# Mutations in a nanobody against cystatin-B

The starting design is a 120-residue nanobody that sits against strands and loops of cystatin-B from Clupeocephala, using all three CDRs and part of its framework. All structures and binding outcomes here are computed rather than measured.

Target sequence: MQSLVNWRVFISFLVIFYQQNVVEVEMCGGLTEVEQADEAVQKICDAMKPLAEQKTGRNFEVFTAENYKTQVVAGTNYFIKVYVGGNEYVHLRVYEKLPAYGGTLELTDLQHPKTQNDSIEYF

Starting design: DVQLVESGGGLVQAGGSLRLSCAASGFTFSDYYMYWGRQAPGKGREWVSGISDDGSVMAYASSVKGRFTISRDNAKNTLYLQMNNLKPEDTALYYCARWKPPSPKNDYYWGQGTQVTVSS

In silico complex, binder last:
């Protein structure tokens, strides 16, 4: 059952959606389907681990990538689901430049805490 | 030997269209993300567009979105760039590149390019 009382909320979402689309026009398409992490993805996570610890204020004894999605950009954005022990997870957003531009890695964002049942979503 | 050979460049009037092709050989094309980049005289290289290995995800630089369309035909080992409503600022050497992220740097490869010149 639709409610007319929510038109202000609906209009606000339209404005935010429009502004985000204008800001993100140069960004990218959607996320790829989920893939299982491999040794290459784990190396990316290992490189980002000190930054993730700094951002969360934690020391992670376990930092194991399980799976990830990617986004095509001028390189690749990785959205990586990382197990950190005790049914606790961290989702990392990592930007990797194309090798032609140095191939550098940047931890651009992080979500914590996450659980095993949290799907990888754009953030 | 890995080869990427671009074609379809040329001289075109502003507002016109061109379709670039990138023929790939020497590797399993369907395993790789593919990209178009360009370099105008006196400028650095600019990313133009990218496409995932199965073609399901595409992205564009803001300067070309809505005018350029990337596509691939994995059966023909060919990458395409349809360029519509061309502008003089699109004048550049256009090249394709392959990359399979996450991968070693030595897995990245790019072609020699094809020249696109847009006259006003």
């Amino acid at each position: 059952m639709q409610s007319l009382v929510n038109w202000r909320v609906f209009i606000s979402f339209l404005v935010i959606f429009y502004q985000q689309n204008v800001v993100e026009v140069e960004m990218c398409g959607g996320l790829t389907e989920v893939e299982q992490a491999d040794e290459a993805v784990q190396k990316i996570c290992d490189a980002m681990k000190p930054l993730a610890e700094q951002k969360t204020g934690r020391n992670f004894e376990v930092f194991t990538a399980e799976n990830y999605k990617t986004q095509v950009v001028a390189g690749t954005n990785y959205f990586i689901k990382v197990y950190v022990g005790g049914n606790e997870y961290v989702h990392l957003r990592v930007y990797e430049k194309l090798p032609a531009y140095g191939g550098t890695l940047e931890l651009t964002d992080l979500q914590h805490p996450k659980t095993q049942n949290d799907s990888i979503e754009y953030f | 030997d890995v080869q990427l050979v671009e074609s379809g460049g040329g001289l075109v009037q502003a507002g016109g269209s061109l379709r670039l092709s990138c023929a790939a050989s020497g590797f399993t094309f369907s395993d790789y993300y593919m990209y178009w980049g360009r370099q105008a005289p006196g400028k650095g290289r600019e990313w133009v567009s990218g496409i995932s290995d199965d073609g399901s995800v595409m992205a564009y630089a803001s300067s070309v979105k809505g005018r350029f369309t990337i596509s691939r035909d994995n059966a023909k080992n060919t990458l395409y760039l349809q360029m519509n409503n061309l502008k003089p600022e699109d004048t550049a050497l256009y090249y394709c590149a392959r990359w399979k992220p996450p991968s070693p740097k030595n897995d990245y490869y790019w072609g020699q390019g094809t020249q696109v010149t847009v006259s006003s």

Numbering is sequential along each chain and follows no antibody scheme. Binder Y33, W47, V57 and A59 gather around target V72 to A74, with Y33 hydrogen-bonding to target T70. Binder Y35, W99 and Y108 meet target L98, while binder P102 reaches target A40, V41, I44 and Y78. Each step mutates the parent sequence, the best design so far.

## 1. Binder position 108

Relative to the parent sequence, Y to D at position 108 makes the nanobody a far poorer predicted binder. This CDR3 tyrosine lies against target L98, P99 and A100, whereas the aspartate variant cannot be placed reliably. A short, charged side chain probably suits this nonpolar patch badly.

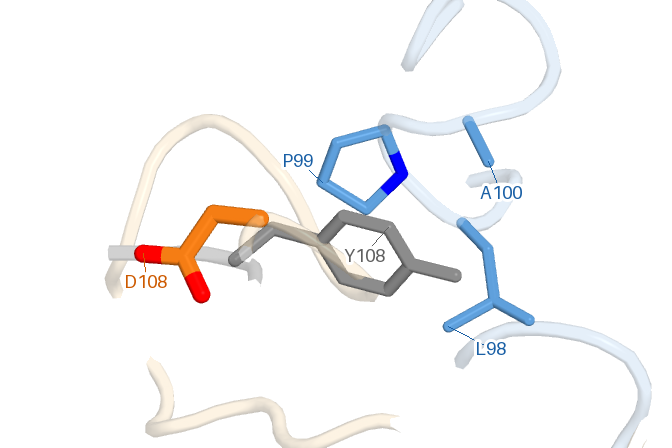
Y to D at position 108, overlaid on the parent pose, with the old side chain gray, the new one orange and target L98, P99 and A100 blue. The close-ups each come from a single predicted structure, whose polar contacts are dashed; a bond that most other predictions lack is treated as absent in the text.

## 2. Binder position 50

The predicted effect of G to F at position 50 is much weaker binding. The CDR2 glycine only grazes target V72, and phenylalanine leaves the binding geometry uncertain. There may be too little room here for a ring.

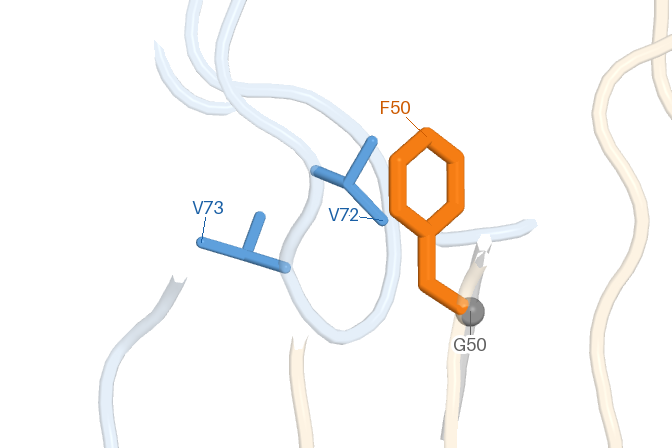
G to F at position 50, overlaid on the parent pose beside target V72 and V73.

## 3. Binder position 99

With W to H at position 99, the nanobody is expected to bind less readily. The CDR3 tryptophan spans target G75, T76, E96, L98 and P99, while histidine yields no dependable pose. Its smaller, more polar ring may cover this surface less well.

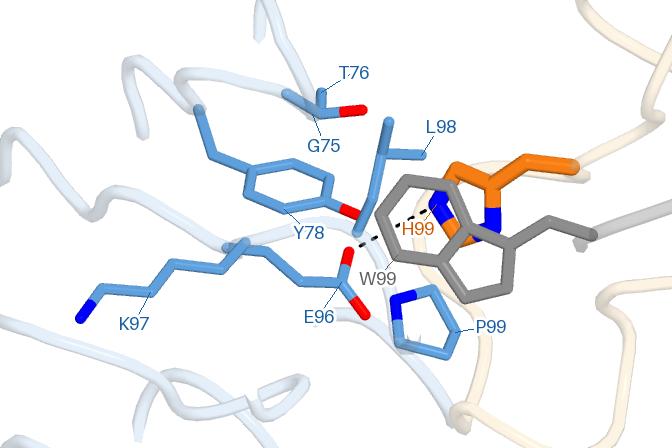
W to H at position 99, near target G75, T76, E96, L98 and P99.

## 4. Binder position 57

Modelling suggests that V to A at position 57 leaves recognition of the target about the same. Valine rests on target G29, G30, T32 and V72, and alanine merely brushes the last three, so this CDR2 packing appears to contribute little. The parent sequence keeps valine.

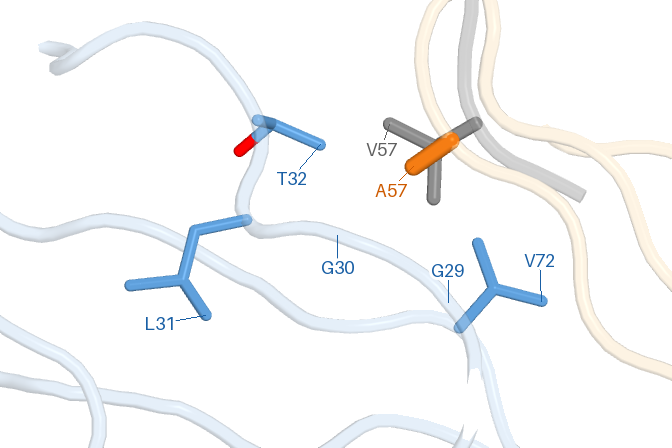
V to A at position 57, beside target G29 to T32 and V72.

## 5. Binder position 35

Y to F at position 35 renders the nanobody less potent in predicted binding. The CDR1 tyrosine contacts target L98, and the phenylalanine variant has no well-defined placement. The missing hydroxyl seems to matter, although the contacts do not show why.

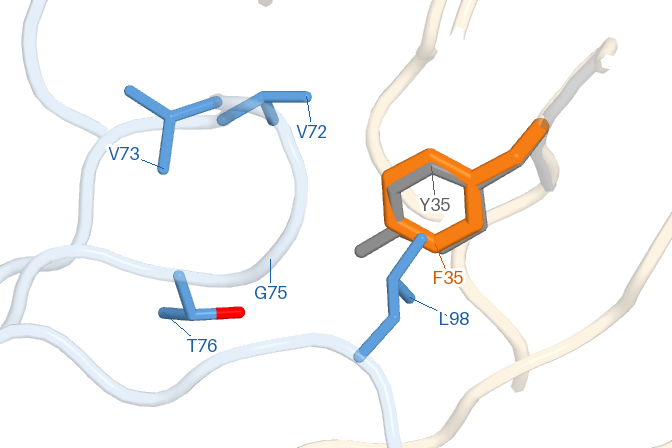
Y to F at position 35, overlaid on the parent pose near target V72, V73 and L98.

## 6. Binder position 102

Introduced into the binder, P to N at position 102 severely compromises computed affinity. Proline nestles against target A40, V41, I44 and Y78, but with asparagine no reliable complex emerges. A polar amide probably matches this hydrophobic patch poorly, and CDR3 may also lose useful rigidity.

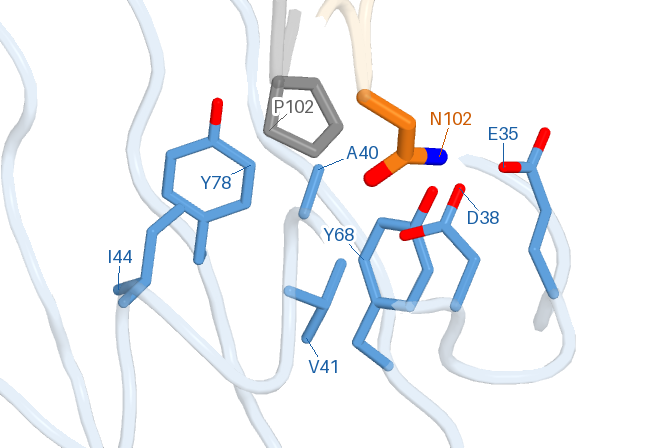
P to N at position 102, overlaid on the parent pose near target A40, V41, I44 and Y78.

## 7. Binder position 35

Compared with the parent sequence, Y to W at position 35 gives a poorer predicted binder. Tyrosine's contact with target L98 gives way to an uncertain pose. Since phenylalanine also falls short, the site may need both the size and the hydroxyl of tyrosine.

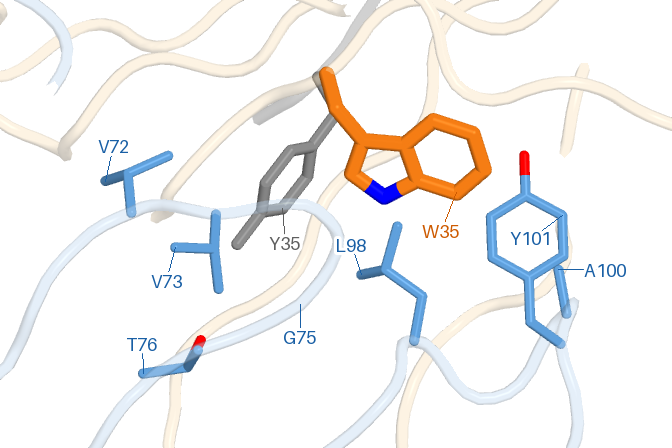
Y to W at position 35, near target V72, V73, L98 and Y101.

## 8. Binder position 108

The expected effect of Y to M at position 108 is weaker binding. The ring that covers target L98, P99 and A100 is gone, and the variant's placement is unclear. Methionine costs less than aspartate, suggesting that nonpolar character helps but does not replace a broad ring.

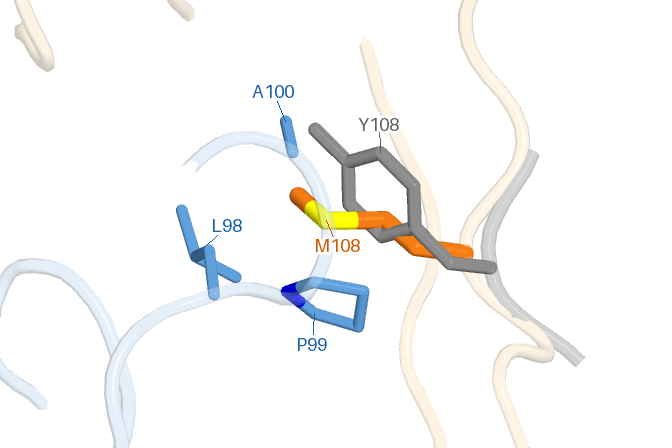
Y to M at position 108, overlaid on the parent pose beside target L98, P99 and A100.

## 9. Binder position 58

Carrying M to F at position 58, the nanobody is predicted to bind more readily. Methionine skims target C28 and G29, whereas phenylalanine makes no consistent target contact, and binder P102 loses its packing against target I44. These contacts do not explain the gain. The variant becomes the parent sequence.

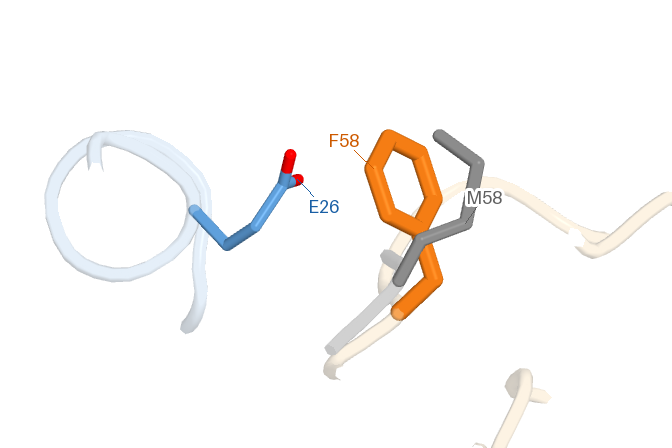
M to F at position 58, with target E26.

## 10. Binder position 99

The model suggests that W to D at position 99 greatly hinders recognition. Of the target surface that tryptophan covers, aspartate reaches only L98. Lost packing is a likely cause, perhaps compounded by placing a negative charge near target E96.

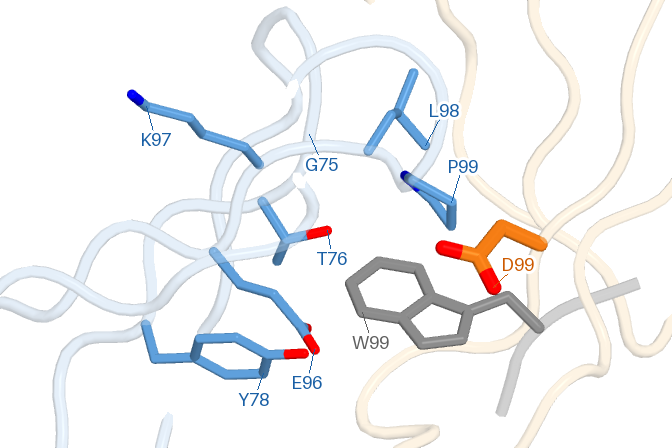
W to D at position 99, near target G75, T76, E96, L98 and P99.

## 11. Binder position 101

P to V at position 101 renders the nanobody a more potent binder in the prediction. Both residues lie against target T76 and Y78, while binder F58 now meets target M27. Replacing proline may let CDR3, and with it the binder, settle differently. Valine is carried forward alongside F58.

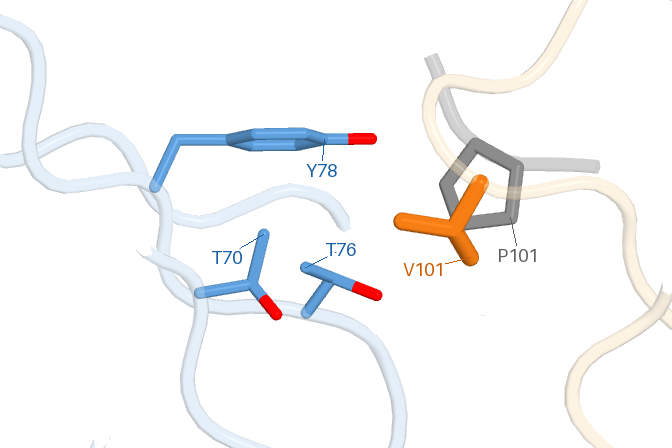
P to V at position 101, beside target T70, T76 and Y78.

## 12. Binder position 55

Introducing G to I at position 55 lowers modelled affinity. Neither residue touches the target consistently, so the contacts offer no explanation. The CDR2 loop may need a backbone shape that glycine adopts more easily.

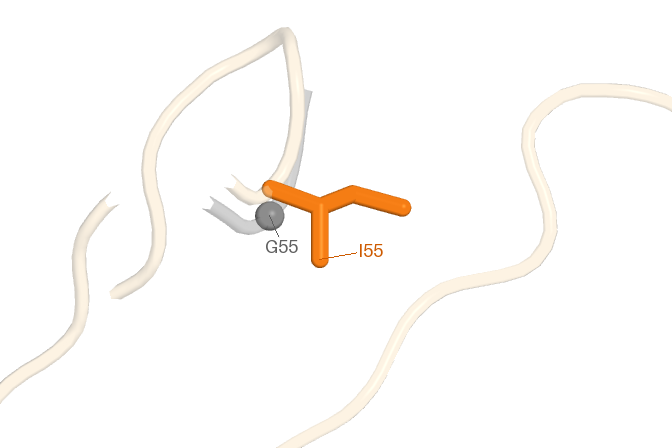
G to I at position 55, with no target residue close enough to draw.

## 13. Binder position 99

Against the parent sequence, W to M at position 99 produces a poorer predicted binder. Methionine retains contact with target E96 but gives up G75, T76, L98 and P99. A flexible nonpolar chain apparently cannot stand in for a large, flat ring.

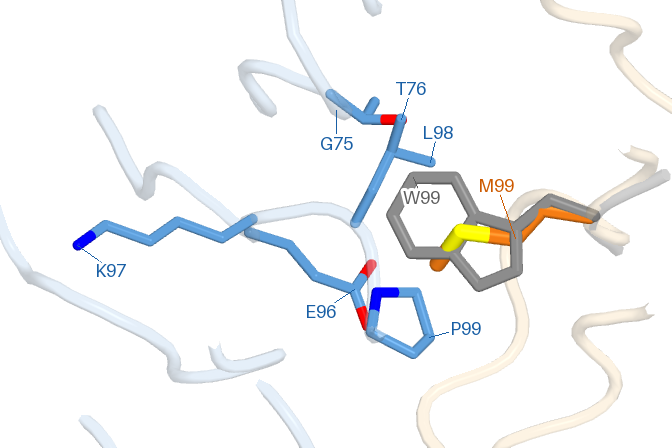
W to M at position 99, near target G75, T76 and E96 to P99.

## 14. Binder position 50

The computed effect of G to I at position 50 is far weaker binding. Glycine sits just within reach of target V72, and the isoleucine variant finds no convincing arrangement on the target. As with phenylalanine, crowding is the probable cause.

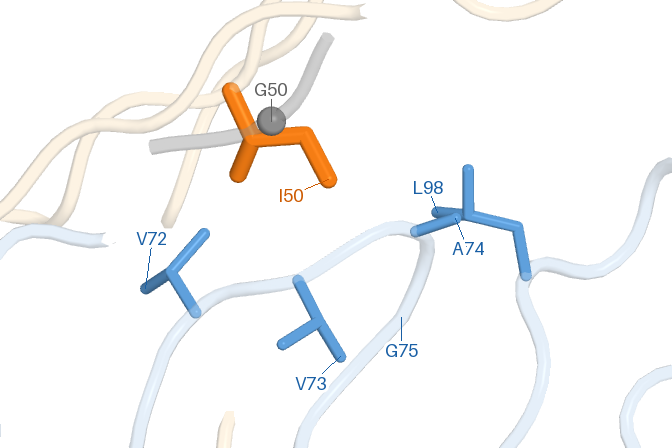
G to I at position 50, near target V72 to G75 and L98.

## 15. Binder position 99

With W to Y at position 99, the nanobody is expected to bind more readily. Tyrosine keeps only target L98 from tryptophan's broad packing, but adds a hydrogen bond to the backbone of target G75. Elsewhere, binder V101 loses target T76 and binder Y108 loses target L98. A sizeable ring with a well-placed hydrogen bond plausibly outweighs these losses, and Y99 joins the parent sequence.

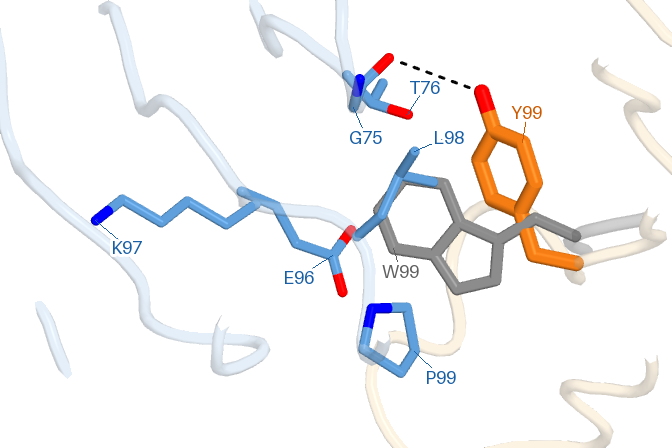
W to Y at position 99, near target G75, T76 and E96 to P99.

## 16. Binder position 33

Modelling indicates that Y to W at position 33 has little effect on recognition. Tyrosine hydrogen-bonds to target T70 and touches V72, while tryptophan trades that bond for packing across target T70, Q71, V72 and T76. Binder V57 gains target V72, and binder Y108 loses target A100. The changes seem to cancel, and tyrosine stays.

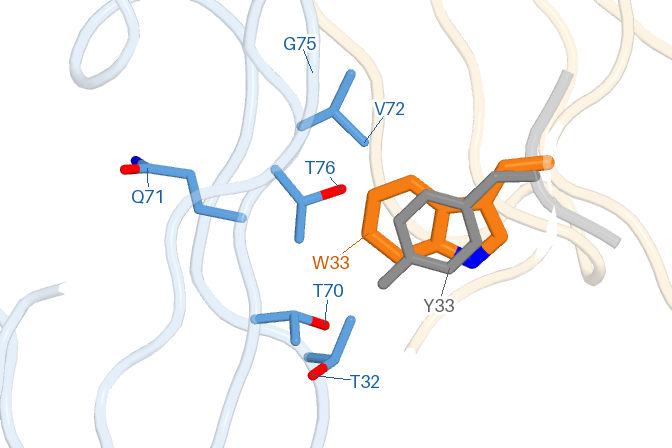
Y to W at position 33, beside target T70, Q71, V72 and T76.

## 17. Binder position 59

A to I at position 59 renders the nanobody far less potent in modelled binding. Alanine fits against target V72, whereas isoleucine leaves the complex poorly defined. A methyl group may already fill the available space.

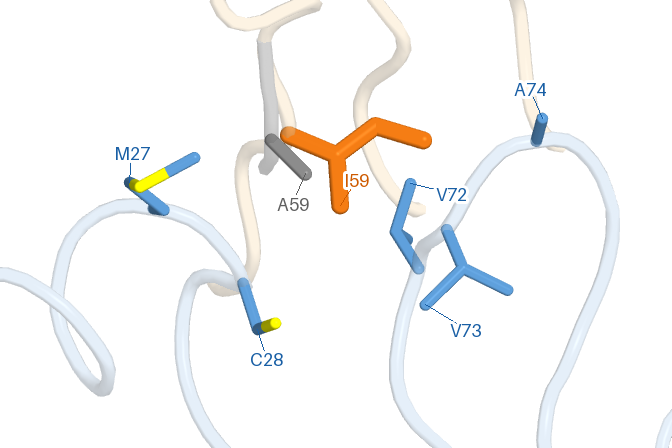
A to I at position 59, overlaid on the parent pose near target M27, C28 and V72 to A74.

## 18. Binder position 50

Introduced into the binder, G to S at position 50 reduces predicted affinity. Serine lightly touches target V73 as well as the V72 that glycine grazes. Binder V57 gains target V72, but binder Y33 loses its hydrogen bond to target T70 and binder Y108 loses target A100. Even a small side chain seems to shift the interface, though at less cost than phenylalanine or isoleucine.

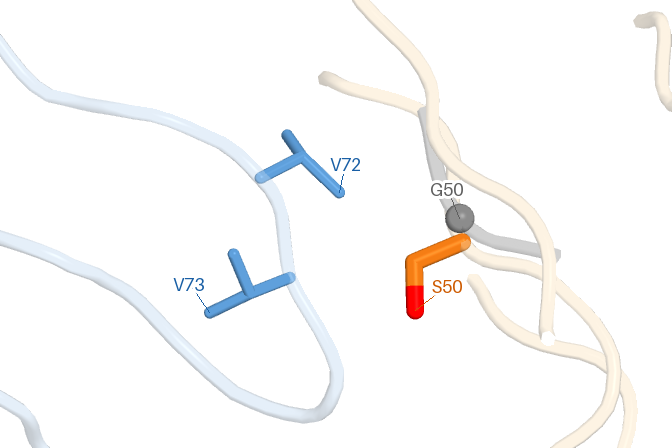
G to S at position 50, beside target V72 and V73.

## The final design and the target's preferences

The best design comes from step 15 and combines M to F at position 58, P to V at position 101 and W to Y at position 99. It is predicted to bind far better than the starting design, with a confidently modelled interface.

Final sequence: DVQLVESGGGLVQAGGSLRLSCAASGFTFSDYYMYWGRQAPGKGREWVSGISDDGSVFAYASSVKGRFTISRDNAKNTLYLQMNNLKPEDTALYYCARYKVPSPKNDYYWGQGTQVTVSS

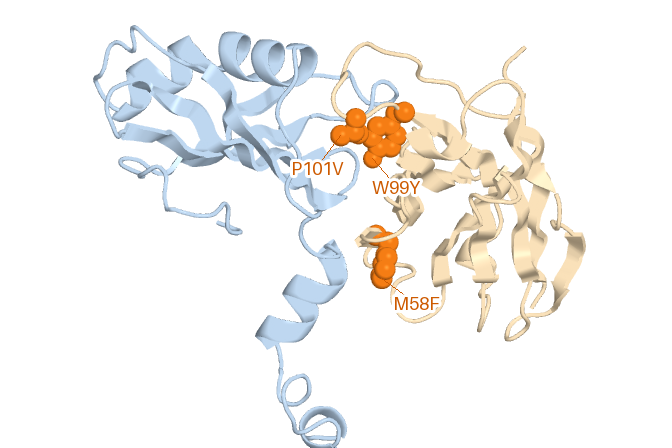
The final complex, with the target pale blue, the binder pale orange and the side chains that differ from the start as orange spheres.

Around target L98 to A100, the predictions favor tyrosines at binder positions 35, 99 and 108. In the final complex, Y35 and Y99 meet target L98, Y99 hydrogen-bonds to the backbone of target G75, and Y108 covers target P99 and A100. Framework W47, never varied, lies against target V73, A74, L98 and Y101. Near target Y78, compact nonpolar side chains are favored: valine at binder position 101 and proline at 102, the latter also reaching target A40, V41 and Y68.

Around target V72, the predictions favor a close approach, with glycine at binder position 50, alanine at 59 and either tyrosine or tryptophan at 33. Binder position 57 accepts valine or alanine. Phenylalanine is preferred to methionine at 58, although its final contact is a hydrogen bond between its backbone and that of target G29, leaving the ring's role unclear.

The changes to avoid in the binder, according to the predictions, are added bulk at 50 or 59, aspartate at 99 or 108, and asparagine at 102. Smaller penalties follow isoleucine at 55, phenylalanine or tryptophan at 35, histidine at 99, and methionine at 99 or 108.